# Changing a minibinder against a Paenibacillus putative methyltransferase

The target is a putative methyltransferase from Paenibacillus, or possibly one domain of it.

Target sequence: MGAKPIKRHFFTKDSVKHYSQIQRTGDILPKPARIIVSKDYWSDVGGWRGWETISIYDKKFEDWEYAYAVYDEILRRADPGSVKER

Starting binder: MLKKVRKALRALRDEGAKDAVIPLKSGSFIYILKLDSGAALVRPGKEGMSVEEAAERLLDLYEENPDAKPNLLTKETEEKAVGFVMHLVKKHQ

Predicted starting complex, target first:
């Protein structure tokens, strides 16, 4: 069971839509922080259109300072001007 | 699973439900949100994601992508909706 994320962003990288979040894991110890990044793409399967999501990064961390640094680096590598906080 | 999917879609179409969650063995889920227009928005949710978070992300995707027009959920489109949901079930179970 997941808690509400602490930070969430949409961004693009190489024009591909991404979603990222950093959250508390819900695990007490030893890895309280979790970062998830997904790609989102528009899809048509059998005539029904919808969003599909593929997780491309899902890691837990012992250290919040390090987790935030990783999270900031992910956003820094996004296409320029594309990062949007949600 | 097919029976659960049909039941969920019919509850949204006919029984006043506003959304549905279909849990998967992996701990992931399929989330379905019905809009006032009658459109149904469908997405997978990863283990650890709350239903509220799934709903917010889903709405954000459509808001950020106005050309992405969802399908109406009707008797005529039900089997297509079932097909899409089962496609996601197979990918994420």
């Amino acid at each position: 069971m997941g808690a509400k994320p602490i930070k969430r962003h949409f961004f693009t990288k190489d024009s591909v839509k991404h979603y990222s979040q950093i959250q508390r894991t819900g695990d007490i110890l030893p890895k309280p922080a979790r970062i998830i990044v997904s790609k989102d793409y528009w899809s048509d399967v059998g005539g029904w259109r919808g969003w599909e999501t593929i997780s491309i990064y899902d890691k837990k961390f012992e250290d919040w300072e390090y987790a935030y640094a990783v999270y900031d680096e992910i956003l820094r590598r996004a296409d320029p001007g594309s990062v949007k906080e949600r | 699973m097919l029976k659960k999917v049909r039941k969920a879609l019919r509850a949204l179409r006919d029984e006043g439900a506003k959304d549905a969650v279909i849990p998967l063995k992996s701990g992931s889920f399929i989330y379905i949100l019905k809009l006032d227009s009658g459109a149904a928005l469908v997405r997978p949710g990863k283990e650890g994601m709350s239903v509220e978070e799934a709903a917010e992300r889903l709405l954000d995707l459509y808001e950020e992508n106005p050309d992405a027009k969802p399908n109406l959920l009707t008797k005529e489109t039900e089997e297509k909706a079932v097909g899409f949901v089962m496609h996601l079930v197979k990918k994420h179970q």

All structures and binding outcomes here are computer predictions, with nothing measured in the lab.

## Variant 1: E56D, K69F, N71D, A81G

Binder Glu56 forms a salt bridge with target Arg8. Binder Lys69 and Asn71 hydrogen-bond to target Arg49, while Asn71 and Ala81 rest against target Trp48. What happens when all four change?

Result: A large predicted loss against the starting design. No reliable pose emerges, so the contacts cannot explain it.

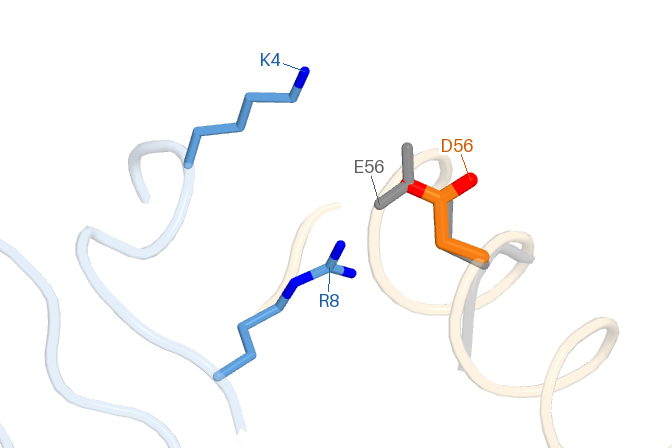
E56D near target Lys4 and Arg8, with the old side chain gray, the new one orange and target residues blue. Dashes in these pictures mark polar contacts in a single prediction; some don't hold up in repeat predictions, and the text doesn't count them.

## Variant 2: R43L, K46H, M49E, N71D

Binder Arg43 grazes target Trp51, Lys46 pairs with target Asp58 but lies near positive Arg34, and Met49 has no steady partner. How does replacing these, along with Asn71, fare?

Result: Predicted binding is improved, and all four changes carry forward. Leu43 packs against target Trp51, His46 meets Tyr19 and Thr53, and Glu49 brushes Arg8. Asp71 keeps the old contacts and adds a salt bridge to target Arg49. Binder Val42 also gains a backbone hydrogen bond with target Trp51. Better charge matching and nonpolar packing may both contribute.

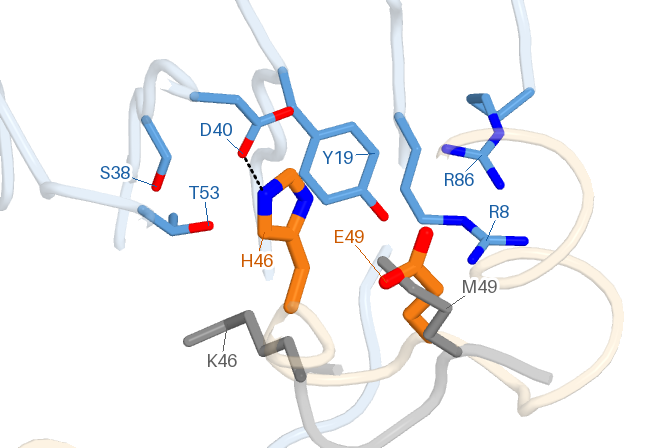
K46H and M49E near target Arg8, Tyr19 and Thr53.

## Variant 3: K69E, D71W, F84L

Binder Lys69 and Asp71 hold target Arg49, and Phe84 covers target Val45, Trp48, Arg49 and Gly50. Can other side chains do these jobs?

Result: The modelled interface deteriorates sharply. Glu69 takes over the salt bridge, but Trp71 only packs against target Arg49, and Leu84 reaches just Trp48. Lost hydrogen bonds and thinner coverage probably matter.

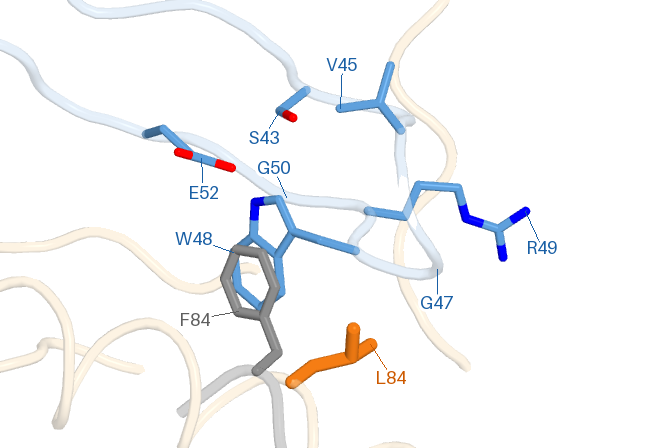
F84L near target Val45, Trp48, Arg49 and Gly50.

## Variant 4: H46V, G48W

Binder His46 lies against target Tyr19 and Thr53, while Gly48 scarcely reaches target Arg8. What does a more hydrophobic loop do?

Result: This is a poorer predicted binder. Val46 barely reaches the target, and the new tryptophan finds only target Ala3, perhaps too little compensation.

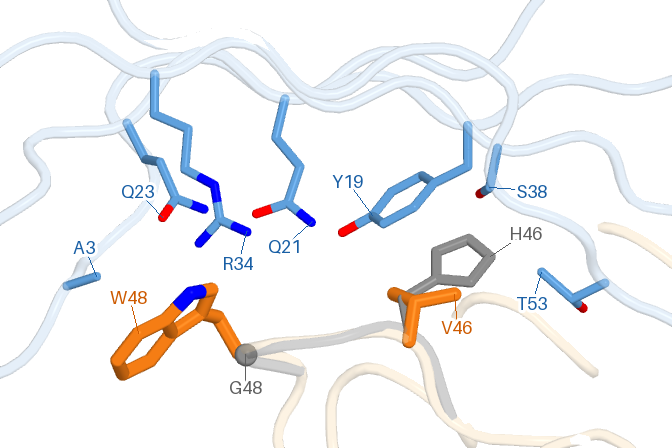
H46V and G48W near target Ala3, Tyr19 and Thr53.

## Variant 5: L43I, L58R

Binder Leu43 packs against target Trp51, which binder Leu58 only brushes. How do isoleucine and arginine compare?

Result: Predicted binding is reduced. Arg58 bonds to target Asp40, Trp51 and Thr53, but Ile43 has no steady contact and binder Val42 loses its backbone bond to Trp51. Disturbing this strand may outweigh the additions.

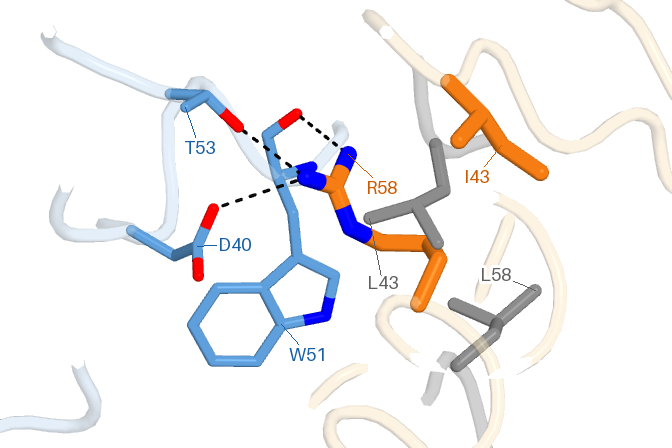
L43I and L58R near target Asp40, Trp51 and Thr53.

## Variant 6: H46K, E47P, A55R

Beside binder His46, with its Tyr19 and Thr53 contacts, Glu47 bonds to target Gln21 and Arg34. Binder Ala55 has no steady partner. What does replacing all three do?

Result: The variant underperforms in silico. Lys46 hydrogen-bonds to target Gln21 and Ser38, Pro47 makes a backbone bond to Arg34, and Arg55 finds no partner. Added positive charge near target Arg34 may be unfavorable.

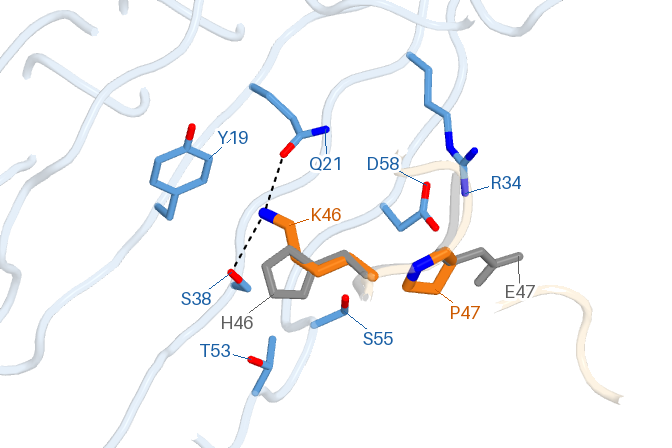
H46K and E47P near target Gln21, Arg34 and Ser38.

## Variant 7: L61A, P70Q, A81L

Binder Leu61 sits against target Asp40 and Trp51, Pro70 skims Trp42 and Arg49, and Ala81 meets Trp48. Does redistributing bulk help?

Result: A predicted loss. Gln70 hydrogen-bonds to target Arg49, but Ala61 retains only Trp51. Leu81 still meets target Trp48 while binder Leu73 loses it, possibly through crowding.

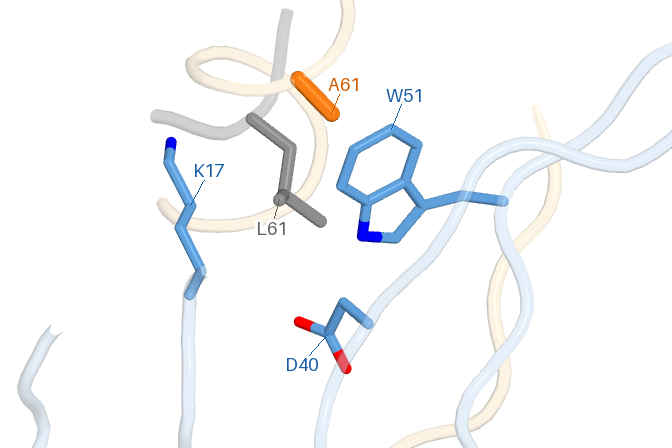
L61A near target Asp40 and Trp51.

## Variant 8: P44K, E47P

Binder Pro44 contacts target Glu52, and Glu47 bonds to target Gln21 and Arg34. What if the loop takes a proline and the strand gives one up?

Result: Predicted binding is essentially unchanged, and neither change is kept. Lys44 lies against target Thr53. Pro47 keeps the backbone bond to Gln21 and packs against Arg34 and Ile36, perhaps offsetting the lost salt bridge.

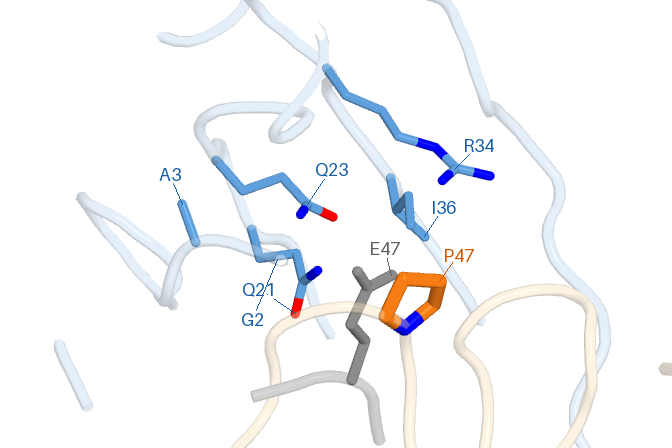
E47P near target Gln21, Arg34 and Ile36.

## Variant 9: E47P, Y62H

Binder Glu47 still pairs with target Arg34, while binder Tyr62 has no steady contact. How does this combination fare?

Result: It outperforms the best design so far in silico, and both changes stay. Pro47 makes a backbone bond to target Arg34, while His62 stays out of contact. Binder Glu53 gains target Lys4 and Gln23, and binder Leu58 settles against Trp51. Given proline's mixed showing, the benefit may be indirect and depend on both changes.

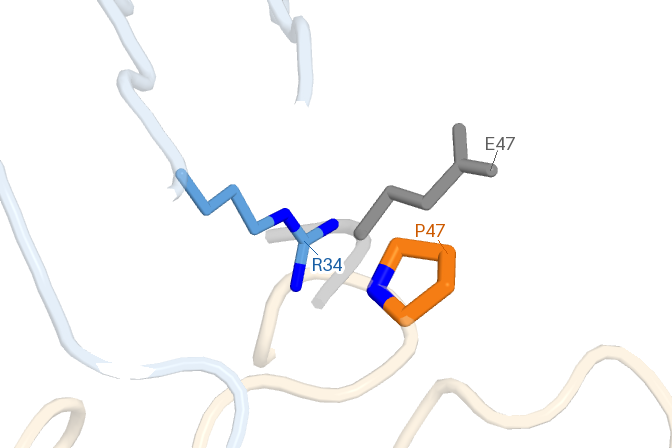
E47P beside target Arg34.

## Variant 10: P47R, D60H, E63L, A81S

Binder Asp60 forms salt bridges with target Arg8 and Arg86, and Glu63 also pairs with Arg86. Are these acids replaceable, alongside Pro47 (at target Arg34) and Ala81 (at Trp48)?

Result: The modelled interface deteriorates. His60 and Leu63 make no steady contacts, Arg47 sits near the like-charged target Arg34, and Ser81 keeps Trp48. Poorer charge matching is a likely cause.

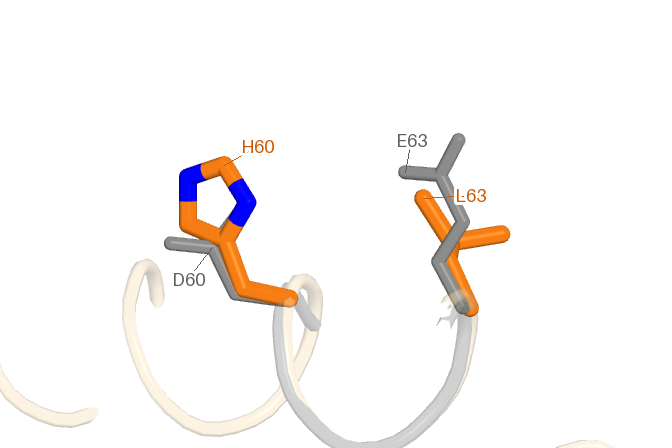
D60H and E63L, with no target residue close enough to draw.

## Variant 11: E64S, D71Q

Binder Glu64 bridges target Lys84 and Arg86 and packs against Phe10, while Asp71 pairs with target Arg49. Can neutral polar residues substitute?

Result: Predicted binding is reduced. The pose shifts, with Ser64 hydrogen-bonding to target Lys17 and Gln71 to the backbone of Gly47 and Arg49. These bonds apparently cannot replace the salt bridges.

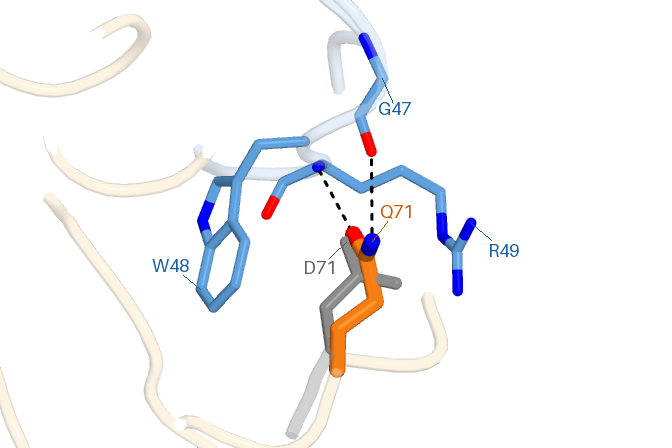
D71Q near target Gly47, Trp48 and Arg49.

## Variant 12: E64R, K91R

Binder Glu64 faces target Lys84 and Arg86, and binder Lys91 bonds to target Tyr41 and Glu52. Does arginine suit these sites?

Result: A large predicted loss. Arg91 preserves both bonds, but the pose shifts and Arg64 ends up beside positive target Lys17. The charge reversal is the likelier cause.

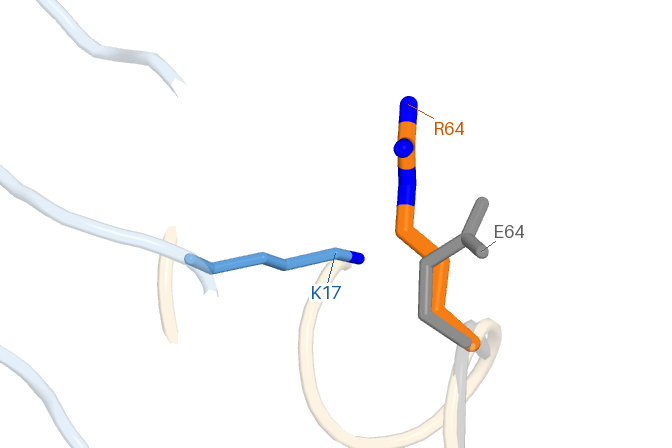
E64R beside target Lys17.

## Variant 13: N65I, D71F

Binder Asn65 touches target Trp51, and Asp71 touches Trp48 while bonding to Arg49. How do nonpolar residues fare beside these tryptophans?

Result: This is a much poorer predicted binder. In a shifted pose, Ile65 keeps target Trp51 and Phe71 packs against Gly47 and Trp48. Phenylalanine cannot replace the polar bonds to Arg49, which probably contributes.

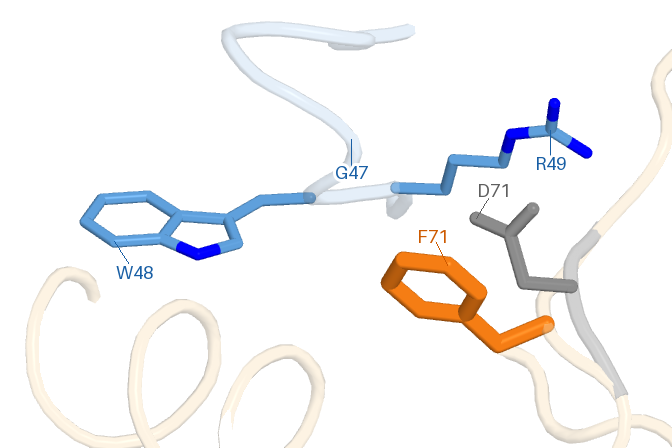
D71F near target Gly47, Trp48 and Arg49.

## Variant 14: L41P, L43M, R57L

Binder Leu41 and Leu43 pack against target Trp42 and Trp51. Binder Arg57 lies on target Tyr19 and bonds to Asp40 and Thr53. What follows from changing all three?

Result: Predicted binding is greatly reduced. Met43 keeps target Trp51, but Pro41 loses contact, and Leu57 packs against Phe10 and Tyr19 without polar bonds. The missing salt bridge and a proline within the strand could both hurt.

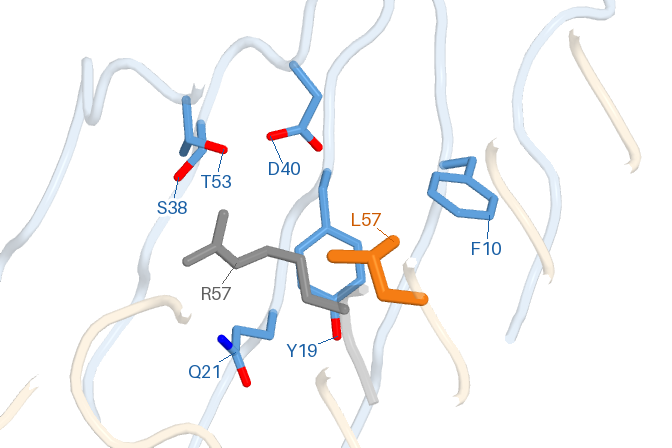
R57L near target Phe10, Tyr19, Asp40 and Thr53.

## Variant 15: H46W, A68L, K69M

Binder His46 now contacts target Ile36 and Ser55, Ala68 touches Trp42, and Lys69 has a backbone bond to Arg49. Do larger or greasier residues help?

Result: The variant underperforms in silico. Leu68 adds target Trp51 and Met69 keeps the backbone bond. Trp46 moves to target Phe10 and Tyr19, and binder Pro47 loses Arg34, suggesting a displaced loop.

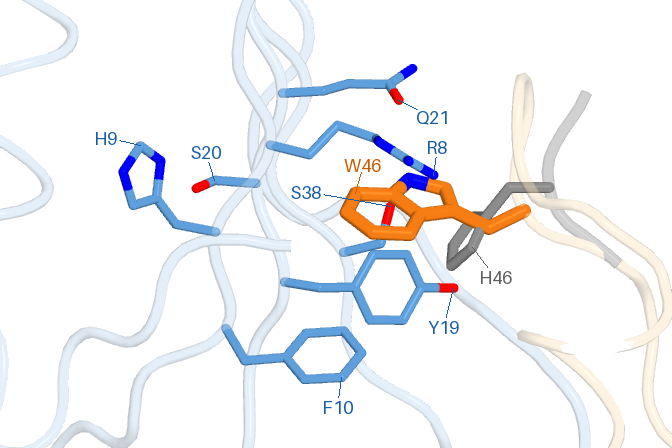
H46W near target Phe10 and Tyr19.

## Variant 16: G48N, E53D, L72A

Binder Glu53 contacts target Ala3, Lys4, Pro5 and Gln23. Binder Gly48 and Leu72 only graze target Arg34 and Trp48, respectively. What do changes at these margins do?

Result: A predicted gain, and all three are kept. Asp53 retains target Pro5 and a hydrogen bond to Gln23, while Asn48 and Ala72 remain marginal. The contacts do not explain the improvement.

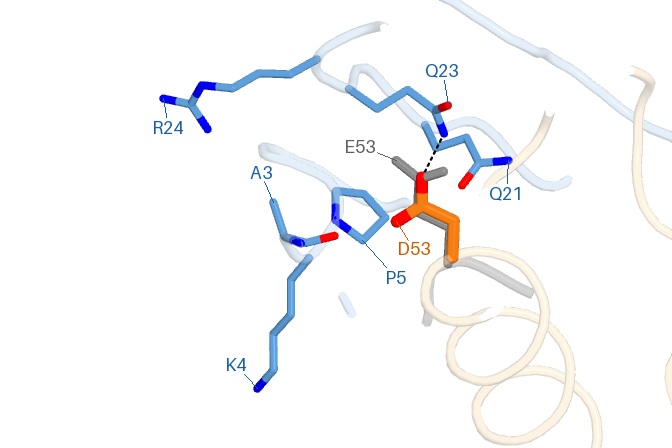
E53D near target Lys4, Pro5 and Gln23.

## Variant 17: E64M, A81Q

Binder Glu64 pairs with target Lys84 and Arg86, and Ala81 sits against target Trp48. Can longer neutral side chains serve?

Result: The modelled interface deteriorates markedly. Met64 only brushes target Thr12, Ser15 and Lys17, and Gln81 has no steady contact. Losing both the salt bridges and the close fit probably explains it.

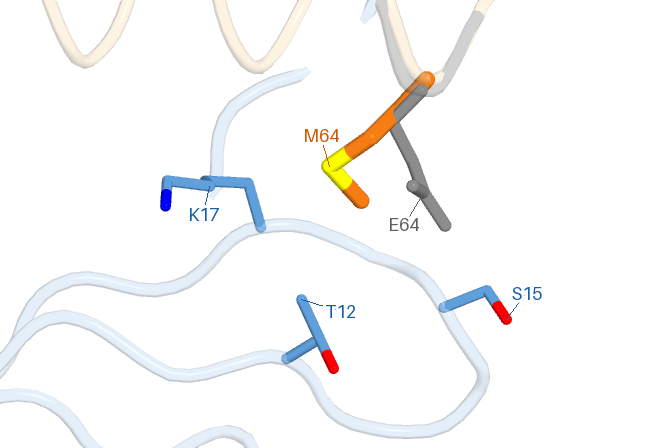
E64M near target Thr12, Ser15 and Lys17.

## Variant 18: P44N, A72V, A81Y

Binder Pro44 rests on target Glu52 and Thr53, Ala72 skims Trp48, and Ala81 packs against it. Is there room for larger residues?

Result: A large predicted loss. Asn44 hydrogen-bonds to target Thr53, but Val72, Tyr81 and binder Asp71 all lose touch with Trp48. The added bulk may spoil the fit there.

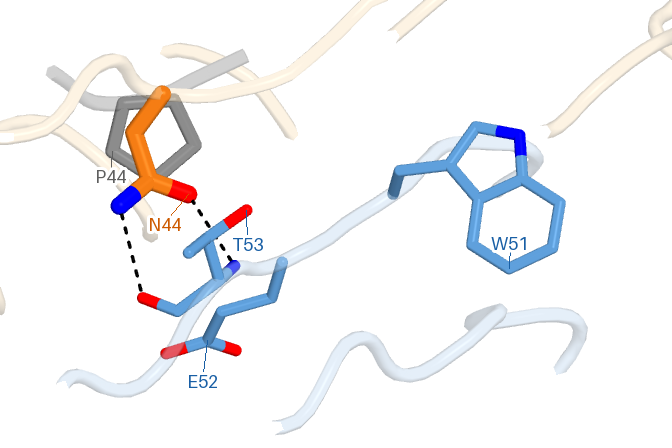
P44N near target Glu52 and Thr53.

## The best design

Variant 16 is the best overall and a far better predicted binder than the start, with a confidently modelled interface. It carries R43L, K46H, E47P, G48N, M49E, E53D, Y62H, N71D and L72A.

Final sequence: MLKKVRKALRALRDEGAKDAVIPLKSGSFIYILKLDSGAALVLPGHPNESVEDAAERLLDLHEENPDAKPDALTKETEEKAVGFVMHLVKKHQ

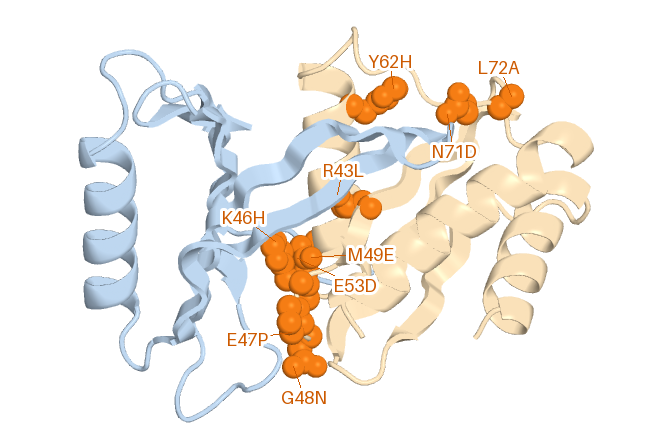
The final complex, with the target pale blue, the binder pale orange and changed side chains as orange spheres.

## What this target wants

Every variant combines changes, so single-position preferences remain inferences.

The predictions favor matched charges. Acids at binder positions 56, 60, 63 and 64 face target Arg8, Lys84 and Arg86, and binder Asp71 holds target Arg49. Binder Arg57 and Lys91 pair with target Asp40 and Glu52.

They also favor close packing on the target's tryptophans: binder Leu41 on Trp42, leucines 43, 58 and 61 on Trp51, and a small Ala81 with a broad Phe84 on Trp48. Binder Val42 adds a backbone bond to Trp51, and the His46–Pro47 loop meets target Ile36 and Arg34.

The predictions disfavor removing the acids at binder positions 60, 63, 64 and 71, adding positive charge near target Arg34, disturbing the binder strand at 41–43, and replacing Ala81.